# Designing a minibinder for an RNA polymerase sigma-70 region 2 domain-containing protein from Micromonospora

Target sequence: MPVSPVYVVPGPESANDLVKRVADRDRAAFGRLYRRLVRVVFIQVCEIVGRPSVAVAVTRAVFVEVWQLAPRCAVGQVDGLAWVAAIADRRAAERLREIDGPPRPSAPDTTSSSVAN

Starting binder: MKKFRLIIEPEPNPDDPDIPFFNARIYDVDDDEDDEDYQAHAVYYDDDDDDDDYGFTVLVYSSNGKTYLFDFYPDELENFPDGVNELEVEIPEQ

Predicted structure:
């Protein structure tokens, strides 16, 4: 029989508590954080990049970064939701610039650093 | 409801071998091509507070702007963790 979609009911743990557990490499906490936030992140990213297939890739990258950076960023975070949302904004904006192409870098320091390629 | 084949396999290029992502692809039941109207990715998780509640959670995004989550238990994934798993899923048509 084909599998039907599920509804996710958030548990009582805050996003901060889940991020702290992810910082300890807790895969269950990561899965709970992902299930809680992935739809909101995806909608946020879609609003920025405008293309669903691009938004899927960006959303994946957001959660890869969450997994990788939680050990470094768990201290001093005010709100895990805000932290994840900030990652989503940054990655979506970066991807949008790649897709749209044109804004020339206006920062004088970095425009001539072609050697860094 | 429309039926699809969901393919779950190990991540081909993990940045970190501990990353709990797998590749997920979704196809029409009769096609071998990626369905442009649907995209998927999967997260494996292990809930040590609930021994029976681990496997894959898959996000599917449709062109109608909706997202769908699917959960799979380990016994539904015959070739877990190293092989390719195929499952039939259903998604509401819009």
């Amino acid at each position: 029989m084909p599998v039907s979609p599920v509804y996710v009911v958030p548990g009582p743990e805050s996003a901060n508590d889940l991020v702290k557990r992810v910082a300890d490499r807790d895969r269950a906490a990561f899965g709970r954080l992902y299930r809680r936030l992935v739809r909101v992140v995806f909608i946020q990213v879609c609003e920025i990049v405008g293309r669903p297939s691009v938004a899927v890739a960006v959303t994946r990258a957001v959660f890869v970064e969450v997994w990788q950076l939680a050990p470094r960023c768990a201290v001093g975070q005010v709100d895990g939701l805000a932290w994840v949302a900030a990652i989503a904004d940054r990655r979506a904006a970066e991807r949008l610039r790649e897709i749209d192409g044109p804004p020339r870098p206006s920062a004088p320091d970095t425009t001539s650093s072609s050697v860094a390629n | 409801m429309k039926k699809f084949r969901l393919i779950i396999e190990p991540e081909p290029n993990p940045d970190d071998p501990d990353i709990p992502f797998f590749n997920a692809r979704i196809y029409d039941v009769d096609d071998d091509e990626d369905d442009e109207d649907y995209q998927a990715h999967a997260v494996y998780y292990d809930d040590d507070d609930d021994d029976d509640d681990y496997g894959f959670t898959v996000l599917v995004y449709s062109s109608n702007g909706k997202t769908y989550l699917f959960d799979f238990y380990p016994d539904e994934l015959e070739n877990f963790p190293d092989g390719v798993n195929e499952l039939e899923v259903e998604i509401p048509e819009q």

Nothing here is measured experimentally: all structures and binding effects are computational predictions.

## Strand 5 and the binder's loops

Q: What is the predicted verdict on Y68F with D71M: a help, a hindrance, or neither?

A: A large hindrance. In the starting binder, our first parent sequence, Tyr68 rests against target Pro5 and Asp71 forms a salt bridge with target Arg35. The new design cannot be placed reliably. Methionine cannot make that bridge, a plausible cause, though Y68F may contribute.

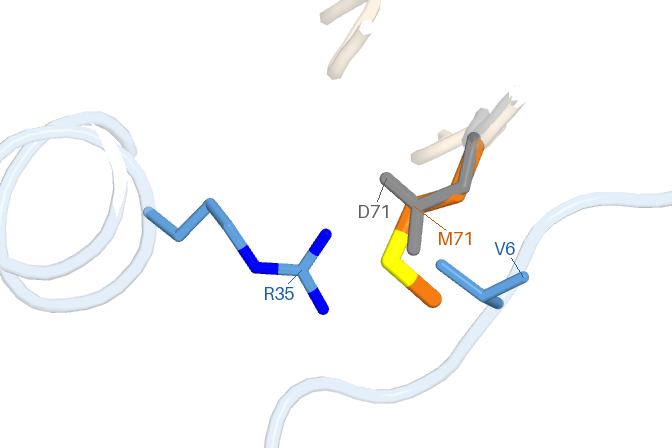
D71M near target Val6 and Arg35, overlaid on the parent's pose, with the old side chain gray, the new one orange and target residues blue. Only one of the repeated predictions is pictured each time, with dashes for its possible hydrogen bonds; a bond that most other predictions lack is treated as absent in the text.

Q: What is the computed binding consequence of D47N with L69N?

A: Decline, and a steep one. The binder's loop residue Asp47 only grazes the target, but Leu69 makes a backbone hydrogen bond with target Val6 and touches Val8 and Arg39. No dependable pose emerges, perhaps because polar asparagine replaces leucine's greasy surface poorly.

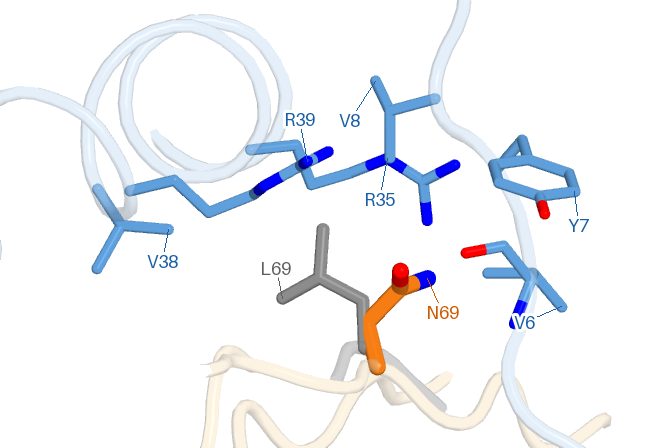
L69N near target Val6, Val8 and Arg39, overlaid on the parent's pose.

Q: Could you tell me whether I19L improves predicted affinity?

A: Yes, it improves, and this design becomes the parent sequence. Leucine meets target Val64 and Trp67 from its loop, as isoleucine did. Its different branching may help the binder settle, since binder Asp18 and Asp53 gain salt bridges with target Arg27 and Arg32, respectively.

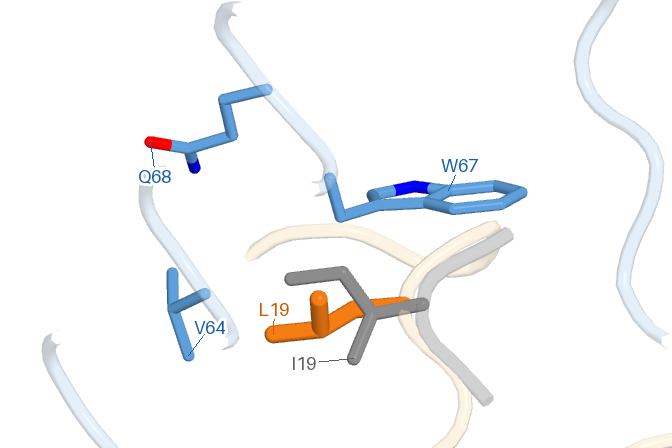
I19L beside target Val64, Trp67 and Gln68.

Q: Are T67D and L69Y together predicted to help, hinder, or do neither?

A: They hinder greatly. Binder Thr67 hydrogen-bonds to target Arg39 and touches Phe42, while binder Leu69 also contacts that arginine. The model finds no convincing placement afterward. Charge beside the aromatic ring or tyrosine's bulk could be responsible.

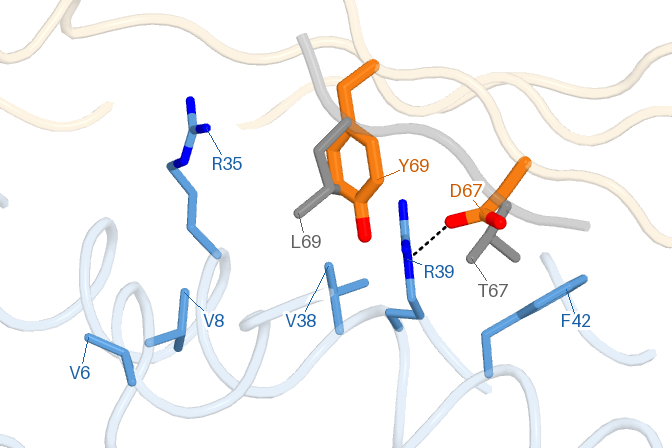
L69Y and T67D near target Val6, Arg39 and Phe42.

Q: What verdict describes modelled binding with E11R and N23R?

A: Collapse. The binder's loop residue Glu11 forms a salt bridge with target Arg60, while Asn23 in strand 2 has no steady partner. The mutations leave the pose uncertain, probably because added positive charge turns attraction into repulsion.

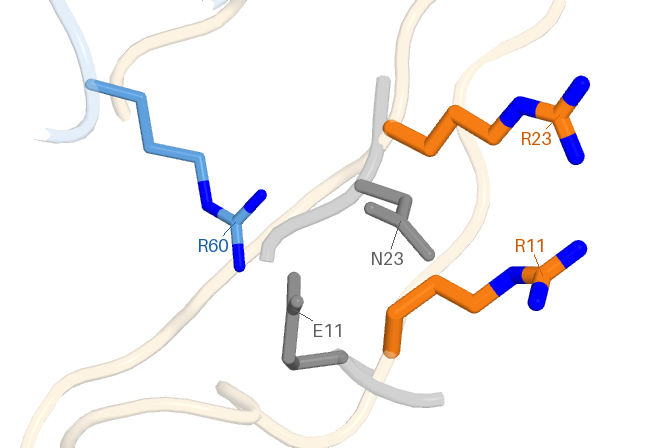
E11R and N23R near target Arg60.

Q: Does D35N with Y45R improve predicted affinity?

A: Yes, and both mutations join the parent sequence. Binder loop position 35 has no steady contact either way. Binder Tyr45 lies against target Arg27, Gly31 and Arg35, whereas its replacement brings a like charge near Arg35. New salt bridges may compensate, from binder Asp46 to target Arg27 and binder Asp48 to target Arg21. Neither mutation can be credited alone.

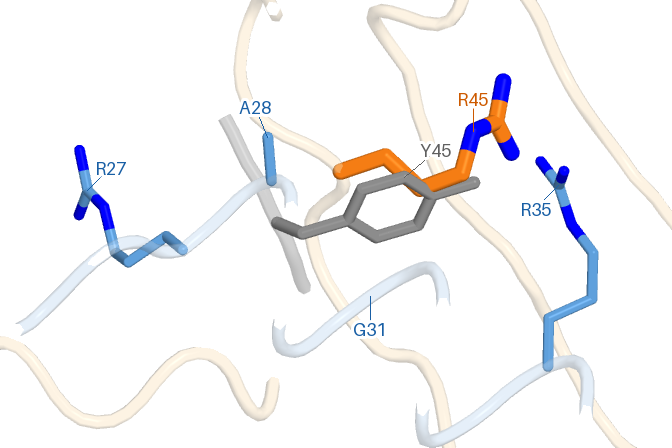
Y45R beside target Arg27, Gly31 and Arg35.

## Strands 5 and 3

Q: What is the computed verdict on T67P: help, hindrance, or neither?

A: A hindrance. Proline keeps threonine's contacts with target Arg39 and Phe42 and adds Ile43. However, it lacks both a hydroxyl and a backbone NH, and may distort strand 5. Nearby, binder Leu59 loses touch with target Arg39.

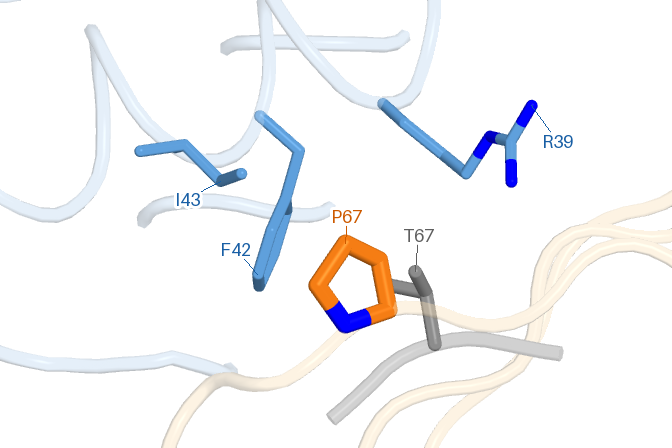
T67P beside target Arg39, Phe42 and Ile43.

Q: How does predicted binding respond to Y44E?

A: Decline. In strand 3, binder Tyr44 leans on target Arg27, and glutamate makes a salt bridge there instead. Binder Pro20 and Asp46 lose their packing against that arginine, so an exposed charge pair may not repay the lost surface contact.

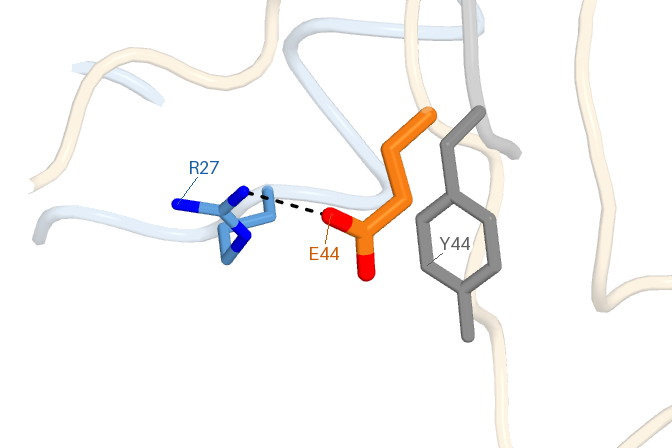
Y44E beside target Arg27.

Q: Is H41F expected to improve affinity?

A: No, it drops sharply. Binder His41, also in strand 3, sits against target Val56 and Arg60, but phenylalanine contacts Tyr34 instead. Binder Phe21 loses its own contact with that tyrosine. The site seems to suit a smaller, polar ring.

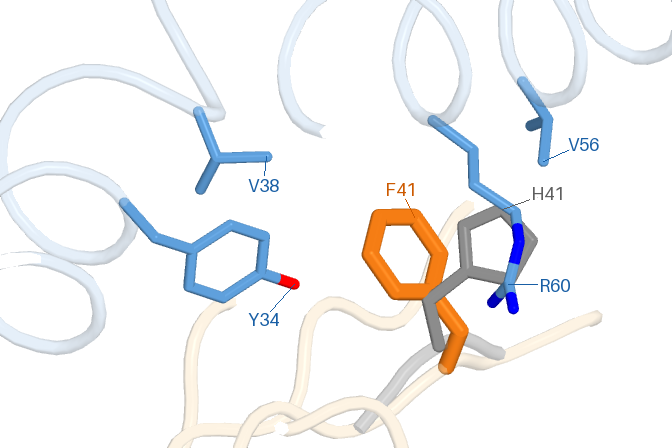
H41F among target Tyr34, Val56 and Arg60.

## The loops and the face of the sheet

Q: Are D15E and D46P together a predicted help, a hindrance, or neither?

A: A help, and both enter the parent sequence. Binder loop position 15 goes from no steady contact to brushing target Gln68. Binder Pro46 gives up aspartate's salt bridge but stays against target Arg27 and Ala28, possibly stiffening its loop. Binder Phe22 and Asn23 gain hydrogen bonds to target Arg60. Each mutation's share is unknown.

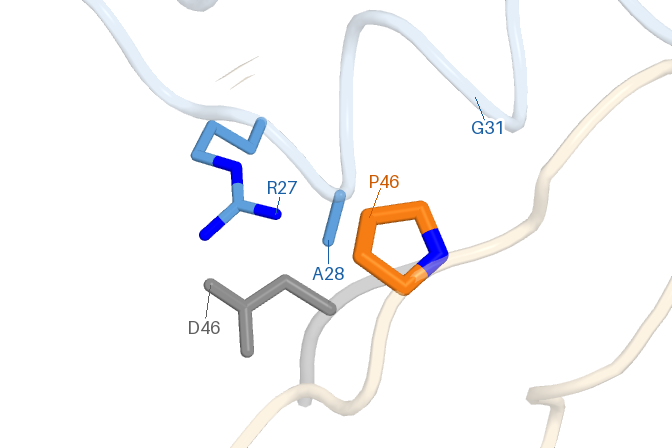
D46P beside target Arg27 and Ala28.

Q: What verdict captures the computed binding effect of D71L?

A: Decline, by a wide margin. Leucine touches target Val6 but forfeits the salt bridge from binder Asp71 to target Arg35. Together with the earlier design containing D71M, this suggests that hydrophobic contact cannot replace the charge here.

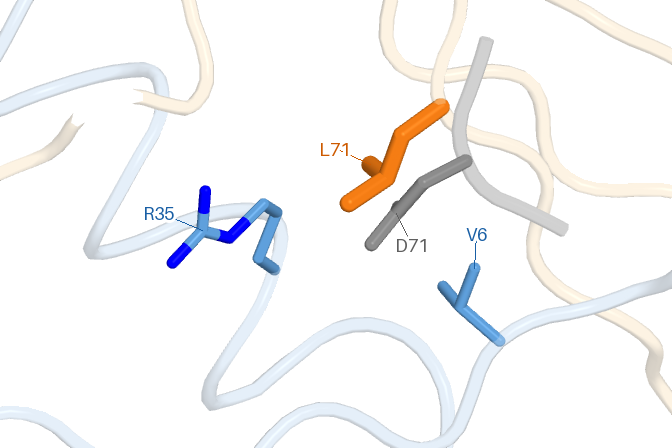
D71L beside target Val6 and Arg35.

Q: Would you tell me whether L19E with Y61P improves predicted affinity?

A: No, it falls heavily. Binder Leu19 covers target Phe30 and Trp67, and binder Tyr61 in strand 4 meets target Phe42 and Pro52. No trustworthy pose remains. Glutamate is a poor match for an aromatic patch, and proline may disrupt the strand.

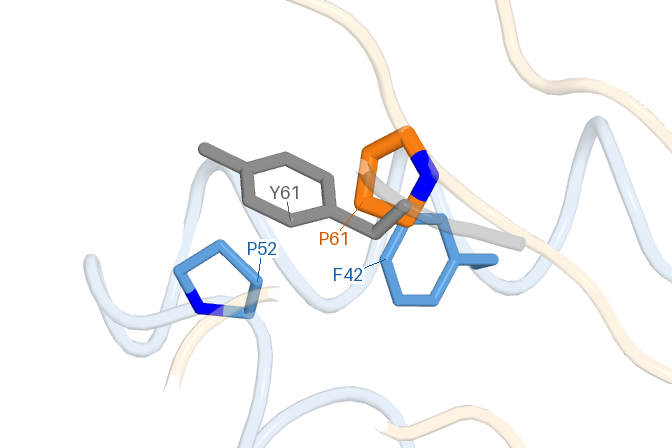
Y61P near target Phe42 and Pro52.

Q: What is the modelled verdict on L59E with T67N?

A: A major hindrance. In strand 4, binder Leu59 nestles against target Val38, Arg39 and Phe42, while binder Thr67 hydrogen-bonds to that arginine. The design has no reliable placement. Burying glutamate's charge is a likely cost, though asparagine may also fit badly.

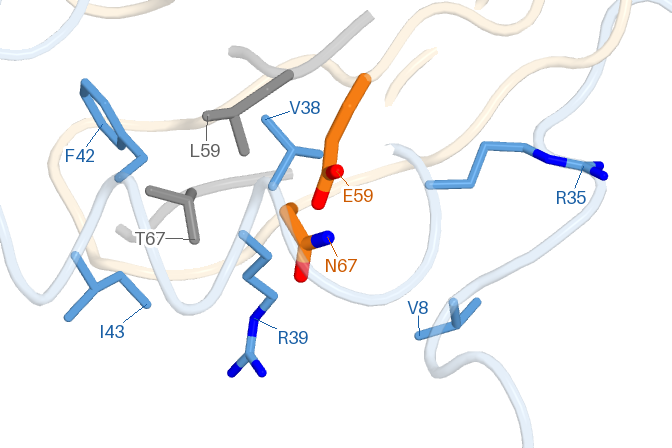
T67N and L59E near target Val38, Arg39 and Phe42.

Q: What do D16M and L69D together do to predicted binding?

A: Decline. Binder loop position 16 trades a hydrogen bond to target Trp67 for nonpolar contact with it and Val64. Binder Asp69 gains a salt bridge with target Arg39, but leucine's contact with target Val8 and backbone bond to Val6 disappear, and the pose shifts. As with asparagine and tyrosine, leucine's shape seems hard to replace, although each comparison includes another mutation.

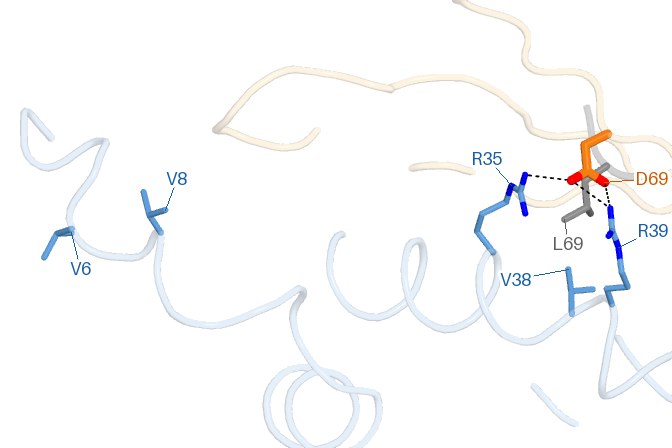
L69D near target Val6, Val8 and Arg39.

## Strands 4 to 6

Q: Does V89T with E90D improve computed affinity?

A: No, it drops. In strand 6, binder Val89 only skims the target's N-terminus, while Glu90 touches target Pro2 and makes a backbone hydrogen bond with Val3. Neither replacement holds a steady contact, and the binder shifts, suggesting that this strand pairing helps position it.

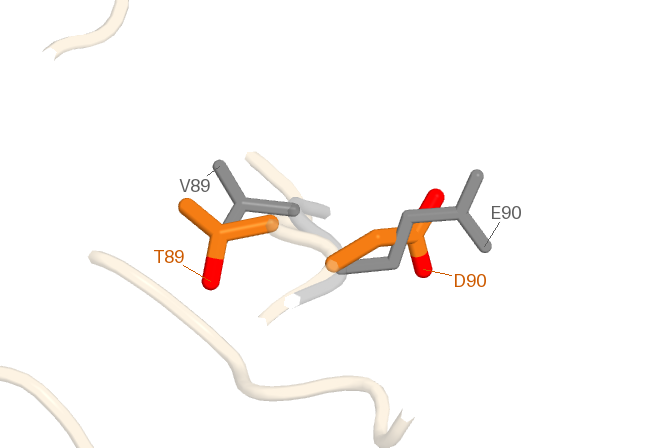
E90D and V89T, with the old binder overlaid on the new pose and no target residue near enough to draw.

Q: Is Y61W a predicted help, a hindrance, or neither?

A: A large hindrance. Tryptophan keeps tyrosine's contact with target Phe42 but exchanges Pro52 for Val38 and Val56. Binder Val43 loses target Val38, so the larger ring may crowd its neighbors.

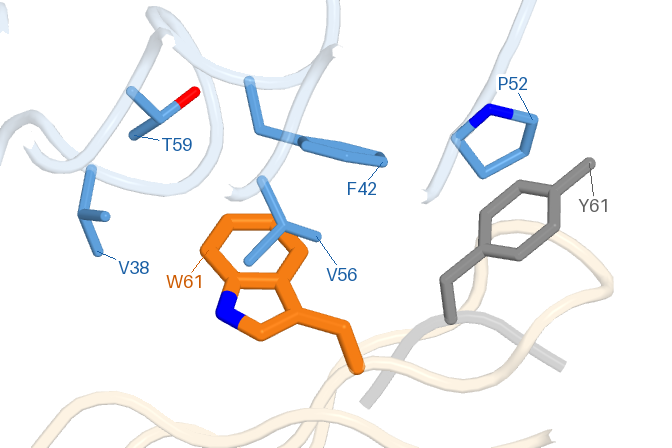
Y61W among target Val38, Phe42, Pro52 and Val56.

Q: What verdict sums up the predicted binding consequence of T57S?

A: Improvement, and the mutation joins the parent sequence. Serine, like threonine, touches target Arg35 from strand 4. Removing a methyl group may make room, since binder Val43 and Arg45 now also lie against that arginine.

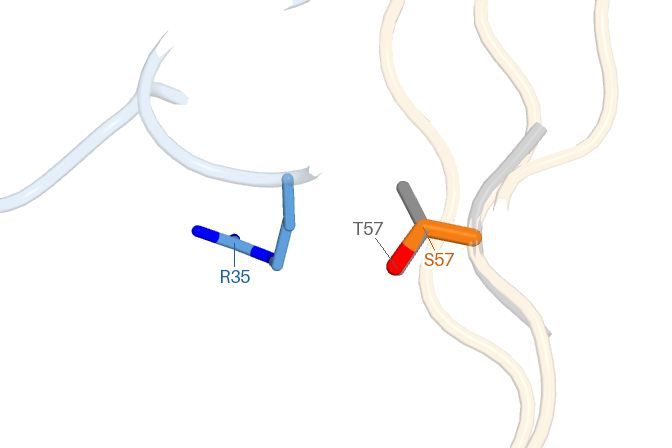
T57S beside target Arg35.

Q: Could you say whether T67P with L87F improves expected affinity?

A: No, it drops greatly. Binder Pro67 touches target Arg39, Phe42 and Ile43 but loses threonine's hydrogen bond to Arg39. Binder position 87 in strand 6 has no steady target contact before or after. Proline is also unfavorable alone, but these contacts do not explain the larger fall.

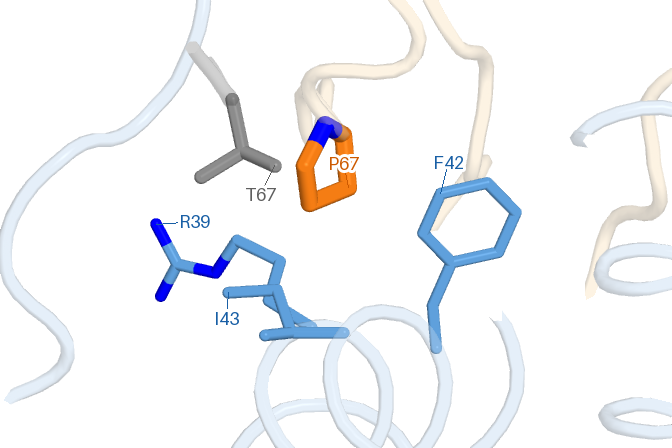
T67P beside target Arg39, Phe42 and Ile43.

## What this target wants

The best design carries D15E, I19L, D35N, Y45R, D46P and T57S. It is predicted to bind far better than the starting binder, with a confidently modelled interface.

Final sequence: MKKFRLIIEPEPNPEDPDLPFFNARIYDVDDDEDNEDYQAHAVYRPDDDDDDDYGFSVLVYSSNGKTYLFDFYPDELENFPDGVNELEVEIPEQ

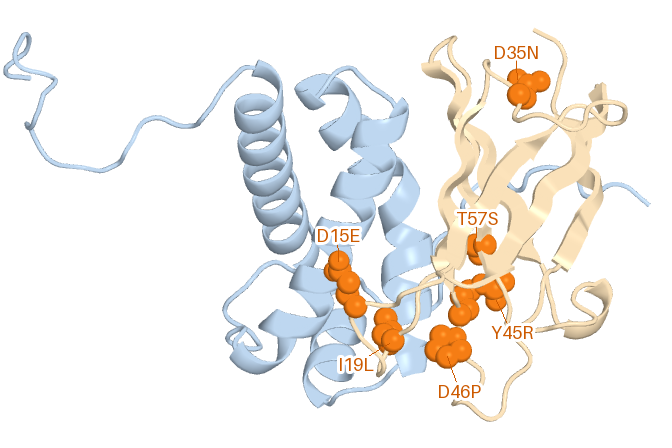
The final complex, with the target pale blue, the binder pale orange and side chains that differ from the start as orange spheres.

The predictions favor a binder whose strands 5 and 6 pair with the target's N-terminal segment through the backbones of Leu69, Glu88 and Glu90. Against the target's helices, they favor well-fitted nonpolar surfaces: binder Leu19 at target Phe30 and Trp67, and binder Leu59 and Tyr61 around target Phe42. Compact polar residues suit binder positions 41 (histidine), 57 (serine) and 67 (threonine).

The target's arginines call for well-placed acids. Binder Asp71 pairs with target Arg35, binder Glu11 with target Arg60, and the binder's aspartate-rich loop with target Arg21, Arg27 and Arg32. Evidence is firmest at binder positions 19, 41, 44, 57, 61, 67 and 71, each changed alone.

The predictions argue against larger rings at binder positions 41 and 61, proline at 67 and hydrophobic replacements for Asp71. They also discourage giving up good packing just to add a salt bridge, as at binder Tyr44 and probably Leu69.